The surface this antibody covered on its target, a DUF1904 domain-containing protein, was built mostly from two helical stretches. It mixed acidic side chains and arginines with a few nonpolar residues. Every structure and binding change described here was computed by a predictive model, and none was measured.

Target sequence: MPFIRFKGFTGPQLEEVVPRITEQFALITNIPRERMKAERHDVQALTPSPASVEILMFQRDQEIHNRIASSMQAILEEADLPDVHIFFNILSPALYYKQGKPLTDYRLD

Starting antibody Fv: VH: QVQLVQSGAEVKKPGASVKVSCKAFGYTTKHDRIHWVRQAPGQGLEWVGWINENRDRPNYAQKFQGRVTMTRDTSISTAYMELSRLRSDDTAVYYCARSPFVPPHFDIWGQGTMVTVSS VL: DIQMTQSPSSVSASVGDRVTIACRASESLFYFLNWYQQRPGKAPQLLIYAASKLESGVPSRFSGSGSGTDFTLTINSLQPEDFATYYCQQDLSKPKTFGGGTKLEIK

Predicted complex (target, then binder):
Amino acid sequence: MPFIRFKGFTGPQLEEVVPRITEQFALITNIPRERMKAERHDVQALTPSPASVEILMFQRDQEIHNRIASSMQAILEEADLPDVHIFFNILSPALYYKQGKPLTDYRLD
Amino acid sequence: QVQLVQSGAEVKKPGASVKVSCKAFGYTTKHDRIHWVRQAPGQGLEWVGWINENRDRPNYAQKFQGRVTMTRDTSISTAYMELSRLRSDDTAVYYCARSPFVPPHFDIWGQGTMVTVSS
Amino acid sequence: DIQMTQSPSSVSASVGDRVTIACRASESLFYFLNWYQQRPGKAPQLLIYAASKLESGVPSRFSGSGSGTDFTLTINSLQPEDFATYYCQQDLSKPKTFGGGTKLEIK
């Protein structure tokens, strides 16, 4: 389910970091890597804005979110991209629909 | 098949410099990073630094900052490591190792170059 | 710098044995941990990356586990060619530090 949306990045930058980001994300969350939906969003900044990573997922323990963000920050810093804002947009399984049906039996493991 | 072949053994006096080469054979993208790792006799592995095309970024372990220079000549697929103001404790086998763009780990290593520093 | 501690420094085992090697980091690596094998007189070779993922061509008797600060390399059913020194290496930050090594000797 997770969507990882990259805003304010170039294609070459993401070719470098996305494989590592998705690998660590999958390991930290125990979600199969093939379920990660990494997307580059082309944005036109209307005010000075840092690049950002928006993560859409179901809520996990705070420590899991901290590990996702920390590992992602480390990857970005190694690629000389230290000024990136990372934030979570937490979804509810009851409001996430596949084929018209909500994902009401989701379990946080 | 990518293969890394390093220059031959060197014997140097304290205070001198050494330049080791690492030539890639086969296919190597310009985005691959070349790392340098050394191993003193009977000792473990020590990371020295890495180089890509963007030489403006700091790429050296702090211990070697100011004494090491890493360069790359992509026209001949060759990376170089130069270590100056040599000391006897710089005696080691120096390896080059490739880190592909993805995933970034040391998957191909050169055969090693012995550098001996003795008075 | 992230300090990497390996144990044991050496181990003797017989062909067919199961061997485990431990690696501890001074701070959390998440899963940024690699394992290398170095046979005598040879350059190191990558066995495992991302704590648990086998490099292509590595026999399945090798496995890696752990995250954060504590990691383990396991060799099931030891073979004569596994006689070597093994190194863990953190891949989180510069400098890319290595463990002190574990020498595996065959009885």

Antibody residues are marked HC for heavy chain or LC for light chain and numbered sequentially along each chain. Residues without a chain label belong to the target.

In the starting model, HC loop CDR-H3 lay against E15, E16, P19 and R20, while LC loop CDR-L1 spanned both helices, from Q24, L27 and I28 to S70, S71 and I75. Salt bridges joined HC R33 to E16, HC R57 to D80 and LC K96 to E78. Each trial mutated the current lead, the best design up to that point, and was judged against it.

Trial 1 made the mutation LC D91T in CDR-L3, and predicted affinity fell. The aspartate had formed a backbone hydrogen bond with R20, and its negative charge suited that arginine. Threonine is neutral and branches close to the backbone, either of which may have disturbed the pairing. The variant could not be placed reliably on the target, so its contacts were unknown.

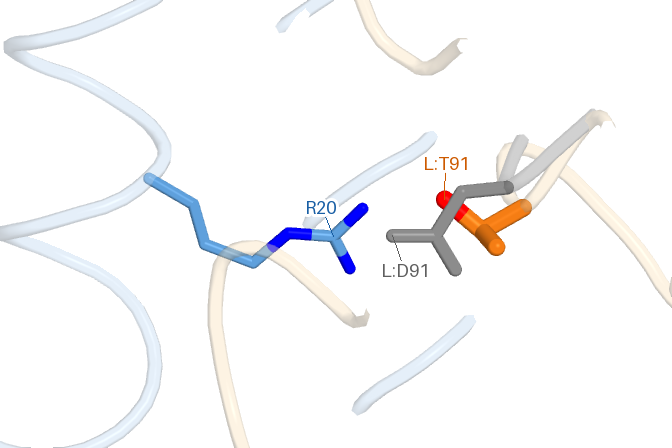
LC D91T laid onto the earlier design's pose beside R20, with the old side chain in gray, the new one in orange and the target residue in blue. These views use one predicted model apiece and draw its polar contacts as dashes; only those that persist from model to model count as bonds in the text.

Trial 2 combined HC R57G, LC F32Y and LC S52F, and the set was computed to be unfavorable. Glycine removed the side chain that had paired with D80. Tyrosine added a hydroxyl to a ring nestled against R20, Q24 and I75, and phenylalanine put bulk where serine had only grazed L27. With three mutations and no dependable model of the complex, the loss could not be assigned to any one.

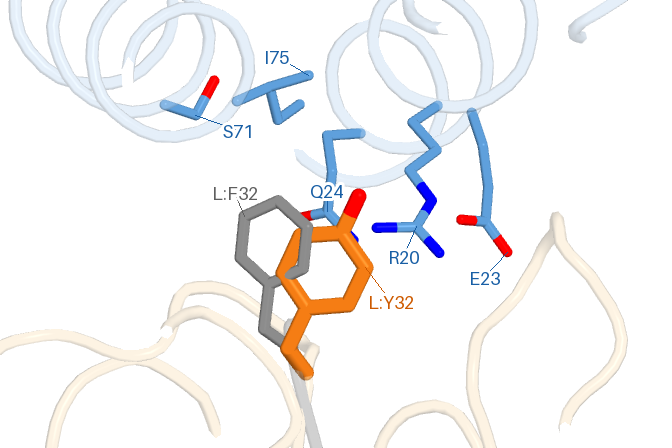
LC F32Y with target residues R20, E23, Q24, S71 and I75.

In trial 3, LC F32Q decreased predicted affinity sharply. The phenylalanine in CDR-L1 had reached both helices, touching R20 and Q24 on one and I75 on the other. No trustworthy pose emerged for the variant, but a polar amide was plausibly a poor replacement for that nonpolar contact.

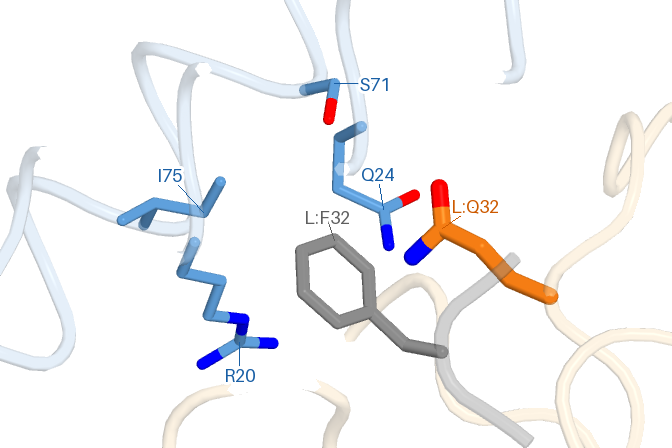
LC F32Q among R20, Q24, S71 and I75 of the target.

Trial 4 tested LC F32Y alone, and predicted affinity fell steeply. The only addition was a hydroxyl at the tip of the ring, yet the antibody no longer had a well-defined position on the target. The space between R20, Q24 and I75 may have lacked the room or a suitable partner for that group.

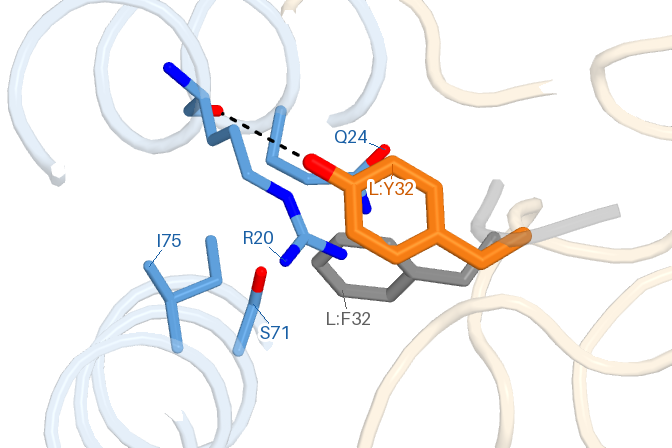
LC F32Y shown with the target's R20, Q24, S71 and I75.

Trial 5, LC Y31L, was computed to be strongly unfavorable. This CDR-L1 tyrosine had rested on L27 and I28 and made a backbone hydrogen bond with Q24. Leucine's placement was uncertain, but the result suggested that hydrophobicity alone could not replace the broad, flat ring. The starting design remained the current lead.

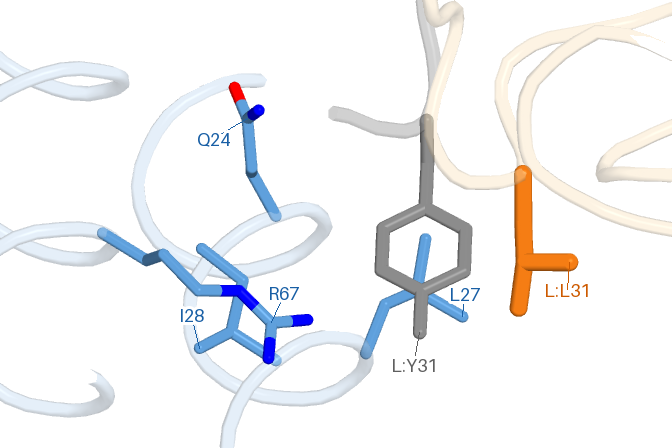
LC Y31L beside target residues Q24, L27, I28 and R67.

Trial 6 introduced HC F101R in CDR-H3, and predicted affinity rose. The phenylalanine had leaned on two glutamates, E15 and E16. Arginine stayed against E15 and added a hydrogen bond to its backbone. A long, positively charged hydrogen bond donor probably suited this acidic patch better than a nonpolar ring. The mutation was carried forward.

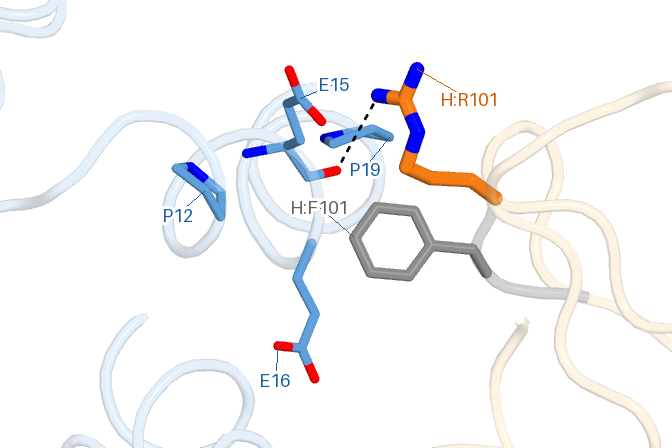
HC F101R with P12, E15, E16 and P19 of the target.

With LC F30N in trial 7, predicted affinity stayed about level. The CDR-L1 phenylalanine had covered S70 and S71, whereas asparagine gave up that packing and hydrogen bonded to R67. One kind of contact seemed to compensate for the other, and the current lead kept its phenylalanine.

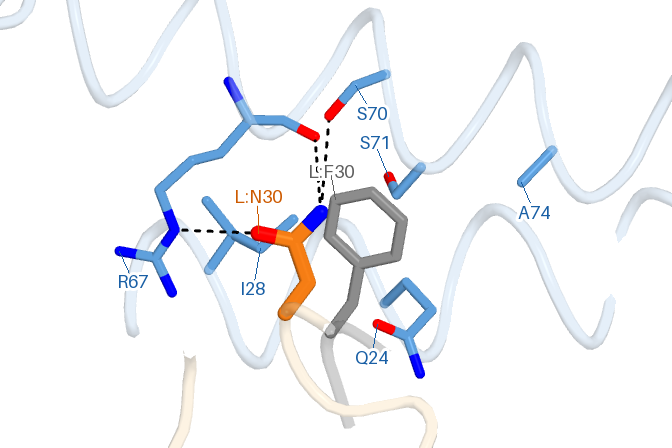
LC F30N amid target residues Q24, I28, R67, S70, S71 and A74.

Trial 8 brought together HC P103T, HC P104G and LC K53Q, and predicted affinity increased. In CDR-L2, the lysine had sat near the like charge of the target's R33. Neutral glutamine removed that likely repulsion and just brushed L27. In CDR-H3, HC position 103 had no lasting target contact before or after, and glycine at HC 104 gave up the proline's packing against R20.

Charge relief was a plausible explanation, but replacing two rigid prolines may also have let the loop settle differently. No variant separated these effects, and all three mutations entered the current lead.

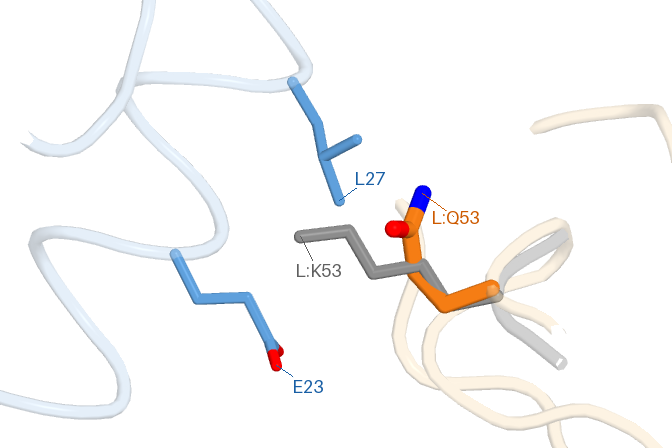
LC K53Q near the target's E23 and L27.

Trial 9 made LC F32N, and predicted affinity decreased. Asparagine formed hydrogen bonds with R20 and Q24 and still lay against Q24, but the ring's packing with R20 and I75 was gone. The new bonds apparently did not repay that loss, perhaps because polar groups must give up bonds to water when they enter an interface.

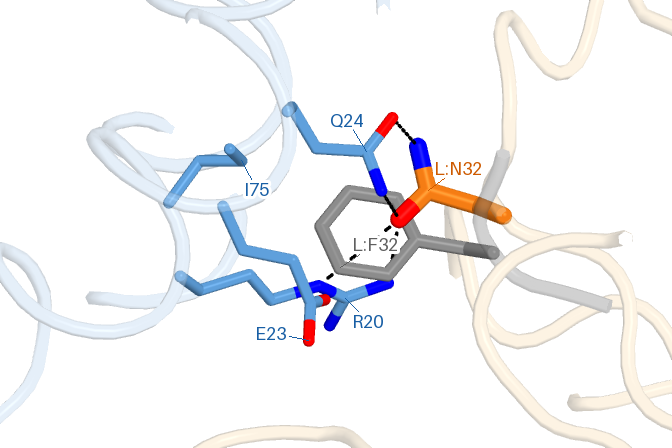
LC F32N with target residues R20, E23, Q24 and I75.

In trial 10, LC Y31I was computed to be highly unfavorable. The tyrosine's contacts with Q24, L27 and I28 gave way to a complex too uncertain to interpret. Isoleucine, like leucine, is nonpolar but shorter than tyrosine and not flat, which strengthened the inference that shape and reach mattered here.

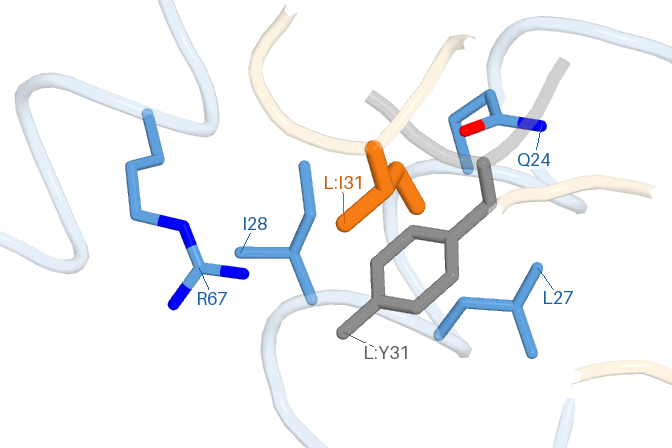
LC Y31I alongside Q24, L27, I28 and R67 of the target.

Trial 11 joined LC Y31M, LC A50K and LC D91W, and predicted affinity fell a long way. Methionine replaced the ring over L27 and I28, and lysine replaced a small CDR-L2 alanine that touched E23. Tryptophan displaced an aspartate that, in the current lead, held R20 by a salt bridge as well as a backbone hydrogen bond. Lysine might in principle have paired with E23, but no reliable pose was available to show this or to apportion the loss.

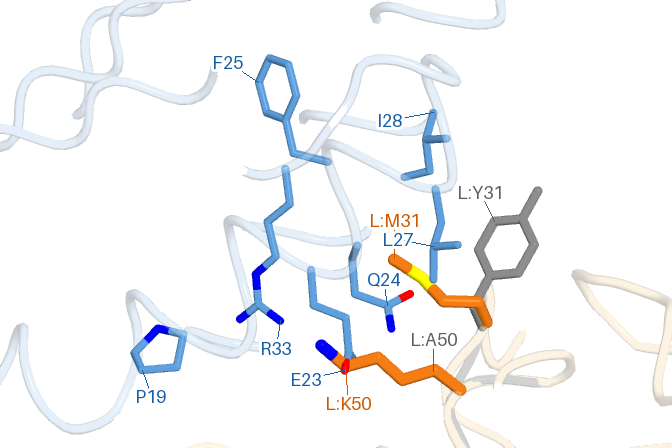
LC Y31M and LC A50K laid onto the earlier design's pose, with target residues P19, E23, Q24, F25, L27, I28 and R33.

Trial 12 combined LC Y31I, LC F32M and LC D91S, with a large decrease in predicted affinity. The original residues had together engaged R20, Q24, L27, I28 and I75, and the contacts of their replacements could not be established. LC Y31I had been very costly alone and could have accounted for the result, so little could be concluded about the other two.

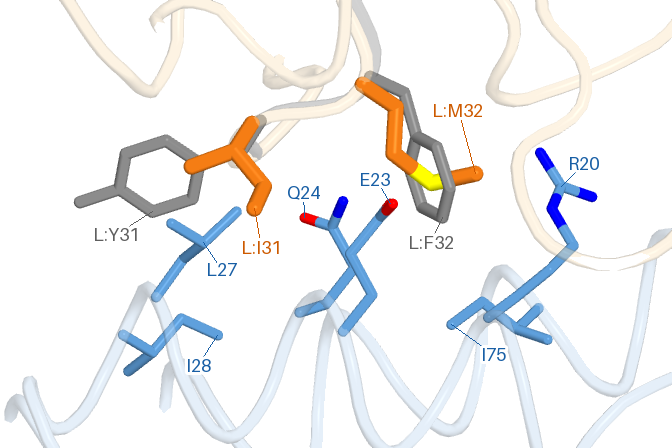
LC F32M and LC Y31I overlaid on the earlier design's pose, with the target's R20, E23, Q24, L27, I28 and I75.

LC F32T, in trial 13, left predicted affinity essentially unchanged. Threonine kept only the packing against Q24, and elsewhere HC R101 lost a salt bridge it had been making with E15. The contacts did not explain why these losses cost so little. Possibly threonine's short side chain kept its hydroxyl out of the space where longer polar residues had fared badly. The mutation was not kept.

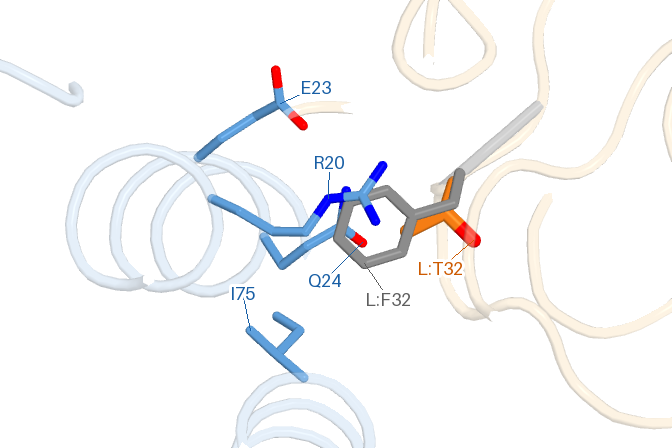
LC F32T beside R20, E23, Q24 and I75 of the target.

Trial 14 made HC V102L, LC Y31S and LC D91G, a set computed to be very unfavorable. Leucine enlarged a CDR-H3 valine that had fitted against E16 and P19. Serine removed the ring covering L27 and I28, and glycine removed the charge facing R20. Those two losses were the likelier causes given earlier trials, but the pose was unresolved and the leucine was never tested alone.

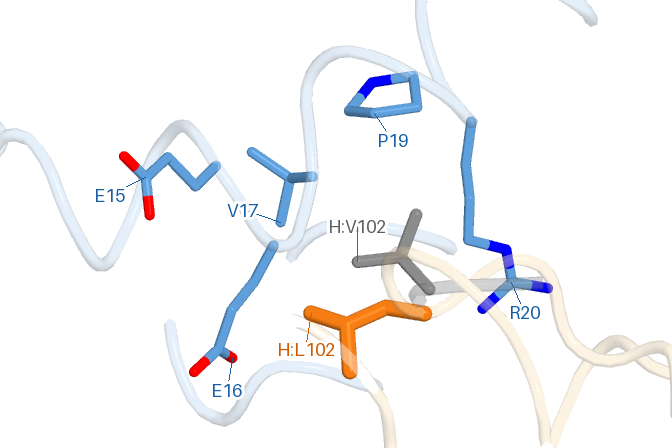
HC V102L with target residues E15, E16, V17, P19 and R20.

Trial 15 applied LC F32Y to the current lead, and predicted affinity again fell sharply. This time the complex could be interpreted: tyrosine touched R20, Q24 and I75 as phenylalanine had, but LC D91 lost its backbone hydrogen bond with R20. The extra hydroxyl may therefore have upset the arrangement around the arginine that both residues contacted.

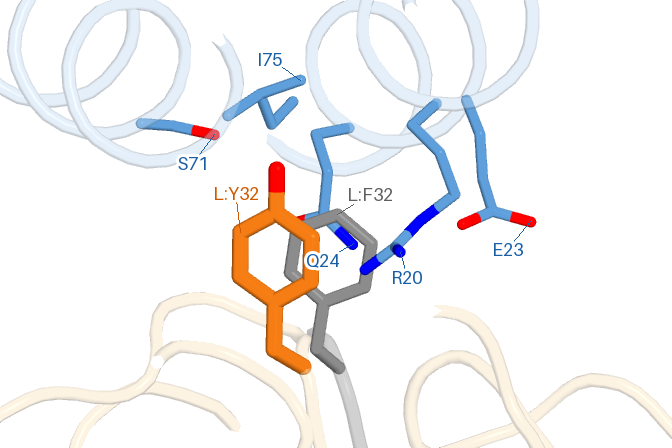
LC F32Y among the target's R20, E23, Q24, S71 and I75.

Trial 16 tested LC F32M alone, and predicted affinity rose. Methionine preserved the packing against R20, Q24 and I75, although the salt bridge from HC R101 to E15 disappeared. The contacts alone did not account for the gain, but a flexible nonpolar chain may have fitted between the helices better than a rigid ring. The mutation joined the current lead, having shown a benefit that was not visible among its companions in trial 12.

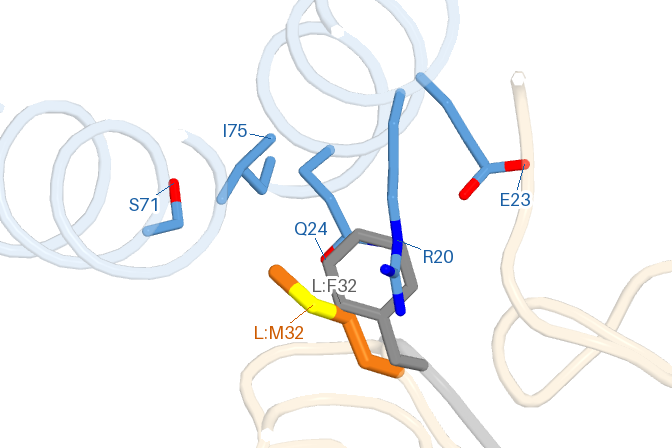
LC F32M with R20, E23, Q24, S71 and I75 of the target.

In trial 17, LC L92F decreased predicted affinity. Both side chains at this CDR-L3 position rested against A74, so the larger ring gained no new partner, while nearby LC K94 lost a backbone hydrogen bond with E78. The added bulk may have shifted the loop, and the leucine was retained.

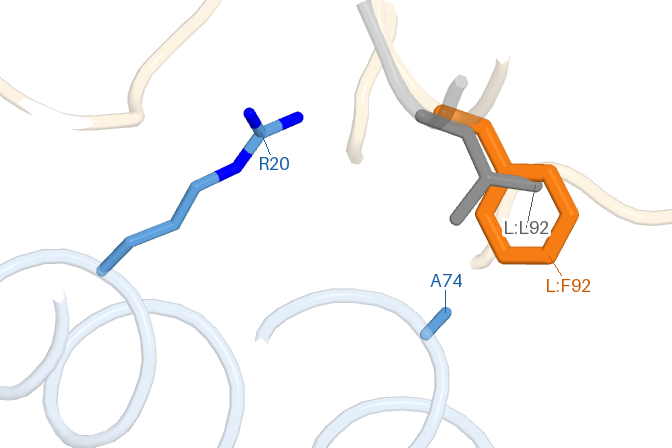
LC L92F next to target residues R20 and A74.

The best design overall was the one from trial 16, carrying HC F101R, HC P103T, HC P104G, LC F32M and LC K53Q. Its predicted affinity was far above that of the starting antibody, and its interface was modelled with confidence.

Final antibody Fv: VH: QVQLVQSGAEVKKPGASVKVSCKAFGYTTKHDRIHWVRQAPGQGLEWVGWINENRDRPNYAQKFQGRVTMTRDTSISTAYMELSRLRSDDTAVYYCARSPRVTGHFDIWGQGTMVTVSS VL: DIQMTQSPSSVSASVGDRVTIACRASESLFYMLNWYQQRPGKAPQLLIYAASQLESGVPSRFSGSGSGTDFTLTINSLQPEDFATYYCQQDLSKPKTFGGGTKLEIK

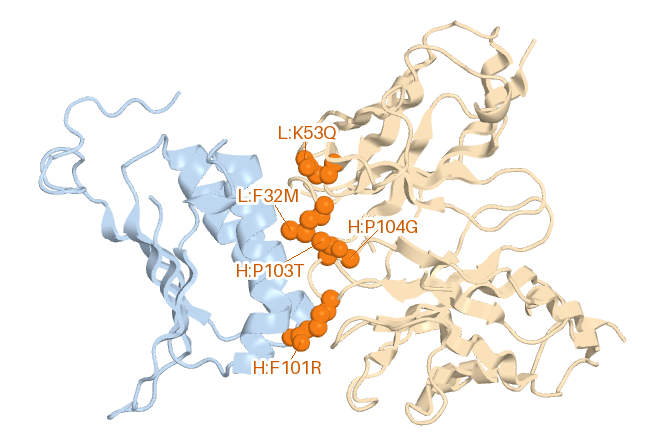
The whole final complex, with the target in pale blue, the antibody in pale orange and side chains that differ from the start as orange spheres.

Across the two helices, the predictions favored close packing by the light chain. LC Y31 covered L27 and I28 and kept its backbone hydrogen bond with Q24, and every variant lacking it was computed to be far weaker. At LC 32, facing R20, Q24 and I75, methionine did best, followed by phenylalanine and the similarly rated threonine. Asparagine, glutamine and tyrosine were disfavored there. LC 30 seemed more forgiving, accepting either a ring or a small hydrogen bonding side chain.

Around that packing, the predictions favored complementary charge. LC D91 paired with R20, and every variant replacing it lost predicted affinity, although only threonine was tested alone. The acidic start of the first helix suited arginine at HC 101, which in the final model lay against E16 and hydrogen bonded to the backbone of P12. HC H31 and HC R33 engaged E15 and E16 respectively, while LC K94 and LC K96 met E78 on the other helix. A neutral LC 53 near the target's R33 was favored as part of a set that also removed two CDR-H3 prolines.

The modelled preference, then, was for tyrosine at LC 31, a flexible nonpolar side chain at LC 32, aspartate at LC 91 and arginine at HC 101. The changes to avoid were shrinking LC 31, placing an amide or a ring hydroxyl at LC 32, removing the acid facing R20 and enlarging LC 92 to phenylalanine.